Substitutions in an antibody against a YcfA family protein

A lone cysteine sits in a loop of the YcfA family protein from an Anaerolineae bacterium. Together with a helical surface and other loops, it formed the site addressed here by an antibody Fv. All structures and binding effects were model predictions, and experiments might show something different.

Target sequence: MRWKNIKARDLQILIGKLDLKDGKNRSAPHRKYWYYLDGKKHHRITLPNIHGGSGSISTGFLQKIRNQLSVTNPQFIDLINCPLSAKEYEKIIRNK

Starting antibody: VH: QVQLVQSGAEVKKPGASVKVSCKASGYTFTKLVIHWVRQAPGQRLEWMGWINPGSGETKYSQKFQGRVTITRDTSASTAYMELSSLRSEDTAVYYCAGSRPRRYLERLLIYWGQGTLVTVSS VL: DIQMTQSPSTLSASVGDRVTITCRASQSVFLLLAWYQQKPGKAPKLLIYDISKLQSGVPSRFSGSGSGTEFTLTISSLQPDDFATYYCQQYLRYPFTFGQGTKVEIK

Co-folded model of the target and the binder:
């Protein structure tokens, strides 16, 4: 499966879609985000520099993101392209 | 061309509920995302929530959680927003706004209804 | 909630003037910022999305710039049709939030 056309901007949308919270660090910019479940930190996702929005993202980095999200390749594509909703993602996580 | 047509102005007393309709045409209703946004006189726009009419899934602003209900009737190509326990502060123009769900475009407010004035007075 | 603050609140200008409106977000919204125009008694109209992309049918005298937390809407040569109120809006995180608006009035 090819992940061409997945851009940094798509990861910006993912941050908003899953309500990922910045890990916050005053000494340096951090690209670590937390997925919250029931108001508590559940797992961490490491994202590349996404400020530009148009940059390409290596397949290796995309695979790391997919692994951290705990989804299959088709689910990852569906999460990026909208068919897999935030509610459906929550169901996936609860069944782990 | 997508058109959104809303129901007419309403006058309500405090404590009542109001239900505003938004009829879509010019595109497949179940393939839009319908947002509701309000604007009190002289105030900024305020996002209330959205519905995906195909799935029935909704998202609400926390500010309105518990008082707002967004629904749809797919056979009528119509979305509804119901706001309960009305207060004078709920006096505003209520808009529906639509977008087509493709990646991030469901977050943009592209097609707008004409607005519905809801006045809450004792 | 991400707070959006616009400046100025009101601006008086003449036809032909260059007009600049600024918008500040309380936290980064990346590229996910839009500008809307609203005339009295009318629904808002989307002008610009993703900071700088013009919506279809919007005149090229409108432009947007900025990054992260600071954004600017510019009208290069103000026209009579441009006297209106302008709102910025972030669409990164729920709830989507708007600036308080900038009213552009005839001088």
């Amino acid at each position: 499966m090819r992940w061409k056309n997945i851009k940094a901007r798509d990861l910006q949308i993912l941050i908003g879609k899953l309500d990922l919270k910045d890990g916050k660090n005053r000494s340096a910019p951090h690209r670590k985000y937390w997925y919250y479940l029931d108001g508590k930190k559940h797992h961490r996702i490491t994202l590349p520099n996404i400020h530009g929005g148009s940059g390409s993202i290596s397949t290796g980095f995309l695979q790391k993101i997919r692994n951290q999200l705990s989804v299959t390749n088709p689910q990852f594509i569906d999460l990026i392209n909208c068919p897999l909703s935030a509610k459906e993602y929550e169901k996936i996580i609860r069944n782990k | 061309q997508v058109q959104l047509v809303q129901s007419g102005a309403e006058v309500k007393k405090p404590g009542a509920s109001v239900k505003v309709s938004c009829k879509a045409s010019g595109y497949t209703f179940t393939k839009l995302v319908i947002h509701w946004v309000r604007q009190a006189p002289g105030q900024r726009l305020e996002w209330m929530g959205w519905i995906n009419p195909g799935s029935g899934e909704t998202k609400y602003s926390q500010k309105f959680q518990g008082r707002v209900t967004i629904t749809r009737d797919t056979s009528a190509s119509t979305a509804y927003m119901e706001l309960s326990s009305l207060r004078s502060e709920d006096t505003a123009v209520y808009y529906c706004a639509g977008s087509r769900p493709r990646r991030y475009l469901e977050r943009l407010l592209i097609y707008w209804g004409q607005g519905t004035l809801v006045t809450v007075s004792s | 909630d991400i707070q959006m603050t616009q400046s100025p609140s009101t601006l008086s200008a003449s036809v032909g003037d260059r007009v600049t409106i600024t918008c500040r977000a309380s936290q980064s919204v990346f590229l996910l910022l839009a500008w809307y125009q609203q005339k009295p008694g009318k629904a808002p109209k989307l002008l610009i999305y993703d900071i700088s992309k013009l919506q279809s049918g919007v005149p090229s005298r409108f432009s947007g710039s900025g990054s992260g937390t600071e954004f600017t809407l510019t009208i290069s040569s103000l026209q009579p049709d441009d006297f209106a109120t302008y709102y910025c809006q972030q669409y990164l995180r729920y709830p989507f939030t708007f600036g308080q608006g900038t009213k552009v009035e005839i001088k």

Numbering runs sequentially along each chain. Initially, heavy-chain CDR-H3 reached that cysteine, Cys82, and the target helix bearing Arg9, Asp10 and Ile13. Light-chain CDR-L1 lay against target Gln12 and the loop from Ile50 to Gly53. Each step began from the best design so far, the incumbent.

Step 1. Heavy-chain Glu57Met + light-chain Leu31Pro replaced a CDR-H2 glutamate that grazed target Ser85 and Lys87, and a CDR-L1 leucine that met target Gln12, Gly52 and Gly53, its backbone hydrogen-bonding to Gln12. With this pair, the binder was expected to bind far less tightly. No reliable structure emerged. Proline lacks an amide hydrogen and restricts the backbone, so it may have disrupted the loop, although either substitution could have been responsible.

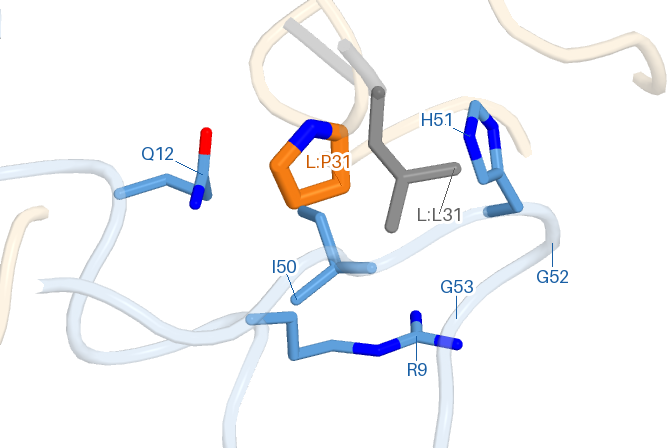
Light-chain Leu31Pro near target Gln12, Gly52 and Gly53, with the old side chain gray, the new one orange and target residues blue. Here and below, any dashes link polar atoms that lie close in one sampled model; the discussion ignores those that don't recur across predictions.

Step 2. Heavy-chain Glu106Ser + light-chain Phe30Trp changed a glutamate resting on target Cys82 and a ring nestled among target Gln12, Ile15, Ile50 and His51. Compared with the incumbent, this binder showed a large loss of predicted affinity. Its placement was too uncertain to read contacts. Tryptophan may have been too bulky, but its effect could not be separated from the serine's.

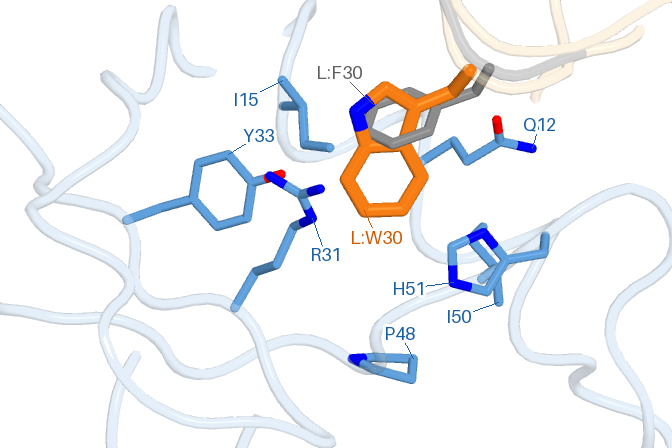
Light-chain Phe30Trp with target Gln12, Ile15, Tyr33, Ile50 and His51.

Step 3. Heavy-chain Arg107Lys altered a CDR-H3 residue that brushed target Ile13, Gly16 and Lys17. For binding, the substitution was computed to be detrimental. Lysine brushed only Ile13, while light-chain Phe30 lost target Ile50, light-chain Leu31 lost its packing against target Gln12, and light-chain Arg93 lost its salt bridge to target Asp19. Since the charge was conserved, arginine's reach or shape may have helped seat both chains.

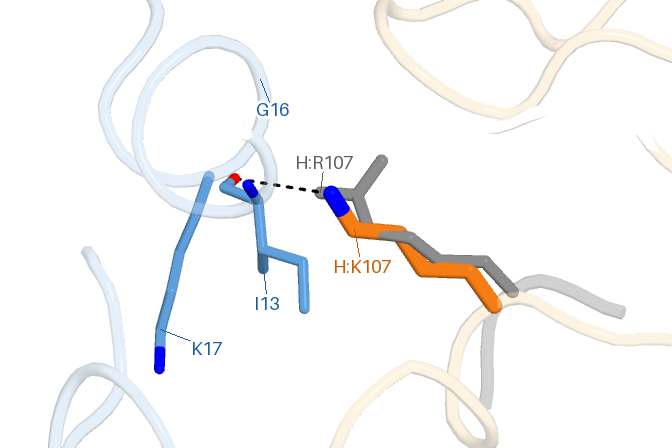
Heavy-chain Arg107Lys beside target Ile13, Gly16 and Lys17.

Step 4. Light-chain Leu32Met exchanged a CDR-L1 side chain lying against target Gln12 and Ile13. The variant was predicted to bind about as well as the incumbent, which stayed in place. Methionine kept both contacts, although light-chain Phe30 lost target His51. This spot apparently accepted either medium-sized hydrophobic residue.

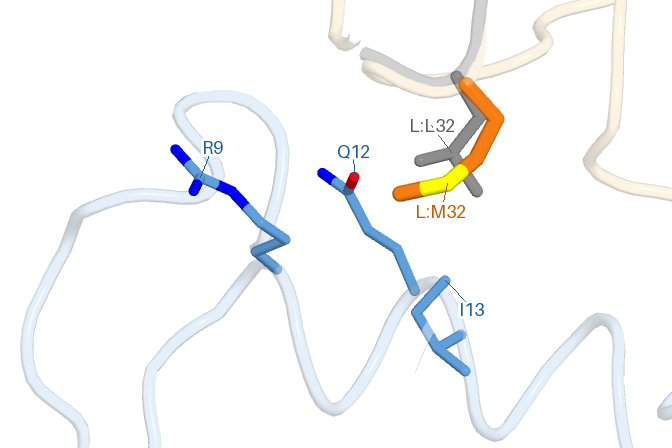
Light-chain Leu32Met with target Arg9, Gln12 and Ile13.

Step 5. Heavy-chain Ser99Gly + Tyr104Thr changed a CDR-H3 serine with no lasting target contact and a tyrosine leaning on target Arg9 and Ile13. Bearing both, the binder bound less strongly in the model. Threonine retained only Ile13, and glycine formed no stable contact. Reduced packing or a loop loosened by glycine could have explained the decline.

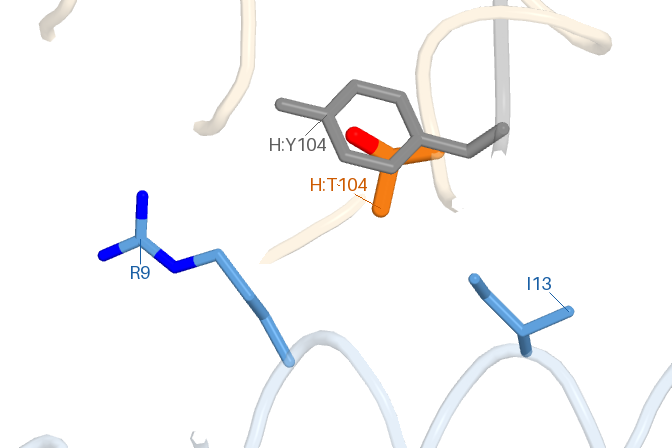
Heavy-chain Tyr104Thr beside target Arg9 and Ile13.

Step 6. Heavy-chain Arg103Tyr + light-chain Tyr91Glu replaced an arginine that formed a salt bridge with target Asp10 and hydrogen bonds to target Asn81 and the Asn5 backbone, plus a CDR-L3 tyrosine without a consistent target partner. With these substitutions, weaker binding was expected. Neither new residue engaged the target steadily. Losing arginine's polar network was a likely cause, though the added light-chain charge may also have mattered.

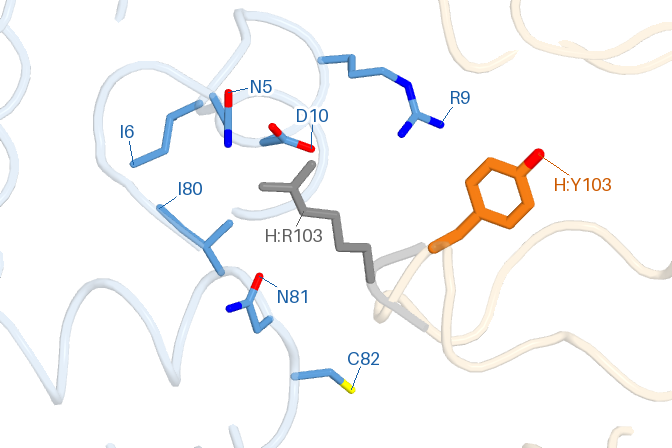
Heavy-chain Arg103Tyr among target Asn5, Asp10 and Asn81.

Step 7. Heavy-chain Tyr104Asn, still on the starting design, removed the ring that lay on target Arg9 and Ile13. Relative to the incumbent, the binder gained predicted affinity, and the substitution was carried forward. Asparagine preserved both contacts and added a hydrogen bond to target Asp10. A compact residue may have fitted this part of the helix more easily than the ring, with the new bond a possible bonus.

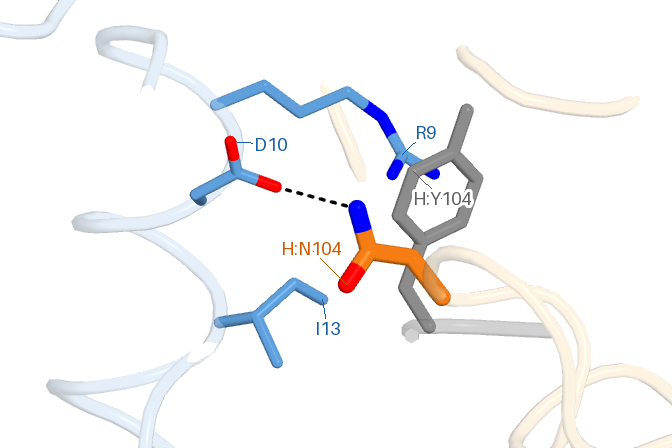
Heavy-chain Tyr104Asn with target Arg9, Asp10 and Ile13.

Step 8. Light-chain Phe30Leu put an aliphatic side chain where the ring touched target Gln12, Ile15, Ile50 and His51. As far as modelled binding went, this was severely detrimental. Leucine held the two helix residues but reached neither loop residue, and light-chain Leu32 lost target Gln12. Hydrophobicity alone seemed insufficient: the ring probably supplied the size and flat shape needed to span helix and loop.

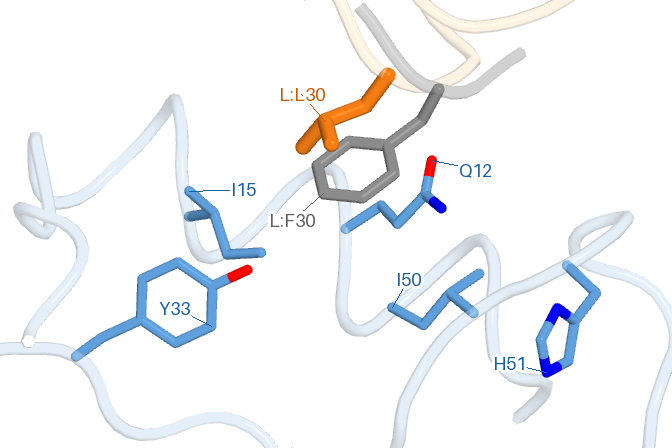
Light-chain Phe30Leu among target Gln12, Ile15, Ile50 and His51.

Step 9. Light-chain Leu31Ile + Tyr91Phe changed a leucine that now touched target Gln12 and Gly53, and a tyrosine that skimmed target Arg9. The variant was predicted to bind more tightly than the incumbent, and replaced it. Isoleucine kept the backbone hydrogen bond to Gln12 and the Gly53 contact, while trading its packing on Gln12 for Arg9. Phenylalanine still only skimmed Arg9. The altered branching may have fitted better, but removing the tyrosine hydroxyl could also have contributed.

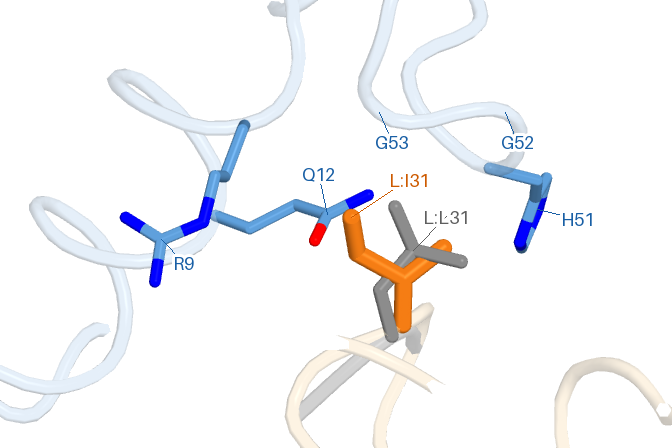
Light-chain Leu31Ile with target Arg9, Gln12 and Gly53.

Step 10. Heavy-chain Asn104Thr + light-chain Ile31Leu replaced the asparagine contacting target Asp10 and Ile13 and reverted the isoleucine contacting target Arg9, Gln12 and Gly53. Carrying this pair, the binder was computed to bind less strongly. Threonine hydrogen-bonded to Arg9 instead of Asp10, and leucine touched Arg9, Gln12 and Gly53 without the backbone bond. Either change may have outweighed a new hydrogen bond from heavy-chain Glu57 to target Ser85.

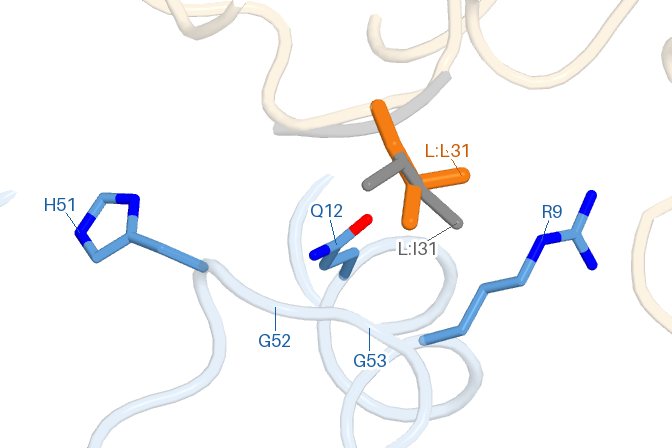
Light-chain Ile31Leu beside target Arg9, Gln12 and Gly53.

Step 11. Light-chain Ile31Arg placed a long, charged side chain where isoleucine met target Arg9 and Gly53 and bonded to Gln12. With arginine, the binder was expected to bind less tightly. The new residue lay along target Gly52 and Gly53 and hydrogen-bonded to the Gly52 backbone, but the Gln12 bond disappeared. Heavy-chain Asn104 also lost target Asp10, and light-chain Phe30 and Leu32 lost some packing, despite new hydrogen bonds elsewhere. A positive charge near target Arg9 may have shifted the interface.

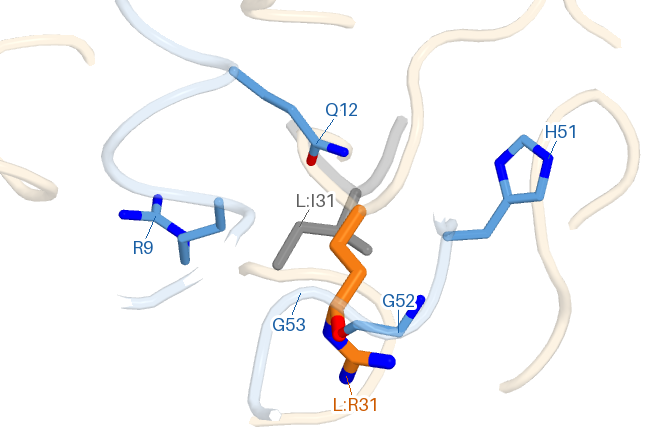
Light-chain Ile31Arg with target Arg9, Gln12, Gly52 and Gly53.

Step 12. Heavy-chain Arg102Tyr + Asn104Gly changed an arginine without a stable target contact and the asparagine that bonded to target Asp10 and touched Ile13. Against the incumbent, this binder showed a gain in predicted affinity, and both substitutions were kept. Tyrosine only grazed target Asn81 and Cys82, as glycine did Arg9 and Ile13. However, heavy-chain Pro101 now met target Cys82, heavy-chain Arg103 met target Met1, and heavy-chain Glu57 hydrogen-bonded to target Ser85. The substituted residues' own contacts did not explain the gain; together they may have let CDR-H3 settle differently.

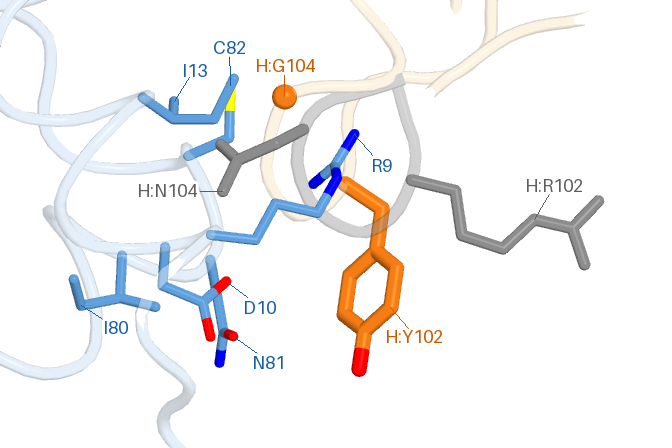
Heavy-chain Arg102Tyr + Asn104Gly near target Arg9, Asp10, Ile13, Asn81 and Cys82.

Step 13. Light-chain Phe30Thr put a small polar residue in place of the ring spanning target Gln12, Ile15, Ile50 and His51. Its predicted effect on binding was detrimental. Threonine reached only Gln12, and heavy-chain contacts around target Asn81 rearranged. Like leucine, it was probably too small to bridge helix and loop.

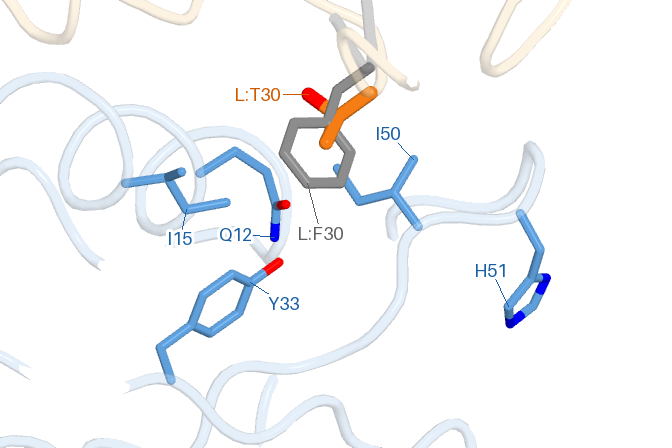
Light-chain Phe30Thr with target Gln12, Ile15, Ile50 and His51.

Step 14. Heavy-chain Glu106Arg + light-chain Ile31Val reversed a charge beside target Cys82 and shortened the side chain touching target Arg9 and Gly53. The variant was expected to bind less tightly than the incumbent. Arginine still met Cys82, while valine kept Gly53 and the backbone bond to target Gln12 but lost Arg9. The three neighbouring contacts gained in step 12 vanished. Either the charge reversal or the shorter side chain could have been responsible.

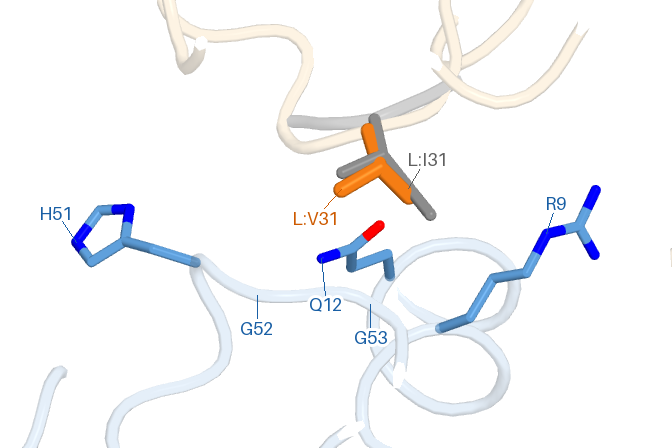
Light-chain Ile31Val beside target Arg9, Gln12 and Gly53.

Step 15. Light-chain Phe91Ile + Leu92Pro altered two CDR-L3 residues in faint contact with the target, the first with Arg9 and Ile13, the second with Gln12, Ile15 and Gly16. Bearing both, the binder bound far less strongly in the model. Isoleucine had no steady target partner. Proline gained a backbone hydrogen bond with Gly16, but heavy-chain Arg107 lost its contact there. Removing the ring or constraining the backbone may have distorted the loop.

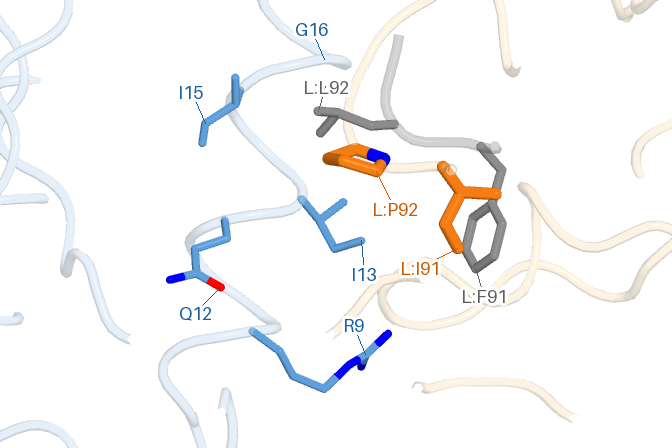
Light-chain Phe91Ile + Leu92Pro with target Arg9, Gln12, Ile13, Ile15 and Gly16.

The best design was that of step 12, carrying heavy-chain Arg102Tyr + Tyr104Gly and light-chain Leu31Ile + Tyr91Phe relative to the start. It was predicted to bind far more tightly than the starting antibody, with a confidently modelled interface.

Final antibody: VH: QVQLVQSGAEVKKPGASVKVSCKASGYTFTKLVIHWVRQAPGQRLEWMGWINPGSGETKYSQKFQGRVTITRDTSASTAYMELSSLRSEDTAVYYCAGSRPYRGLERLLIYWGQGTLVTVSS VL: DIQMTQSPSTLSASVGDRVTITCRASQSVFILLAWYQQKPGKAPKLLIYDISKLQSGVPSRFSGSGSGTEFTLTISSLQPDDFATYYCQQFLRYPFTFGQGTKVEIK

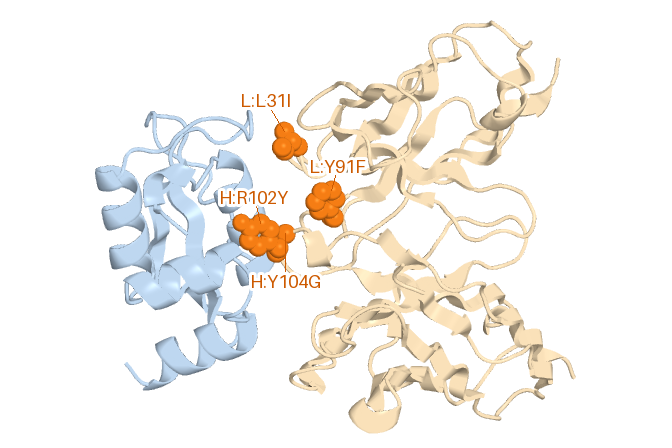
The final complex, with the target pale blue, the binder pale orange and side chains that differ from the start as orange spheres.

On the light chain, the predictions favored phenylalanine at position 30, bridging target Gln12 and Ile15 to Ile50 and His51. They favored isoleucine at 31, with its backbone bond to target Gln12, alongside phenylalanine at 91, and accepted leucine or methionine at 32. Light-chain Asp50 and Arg93 formed salt bridges with target Arg9 and Asp19, respectively, although neither was varied.

On the heavy chain, they favored Arg103 beside target Asp10, arginine over lysine at 107, and Tyr102 paired with Gly104, leaving Pro101 and Glu106 against target Cys82. Heavy-chain position 104 needed neither a ring nor a side-chain hydrogen bond. The clearest things to avoid were smaller side chains at light-chain 30 and arginine at light-chain 31. Proline at light-chain 31 or 92, tryptophan at light-chain 30 and threonine at heavy-chain 104 were also disfavored, though each was tested only alongside another substitution.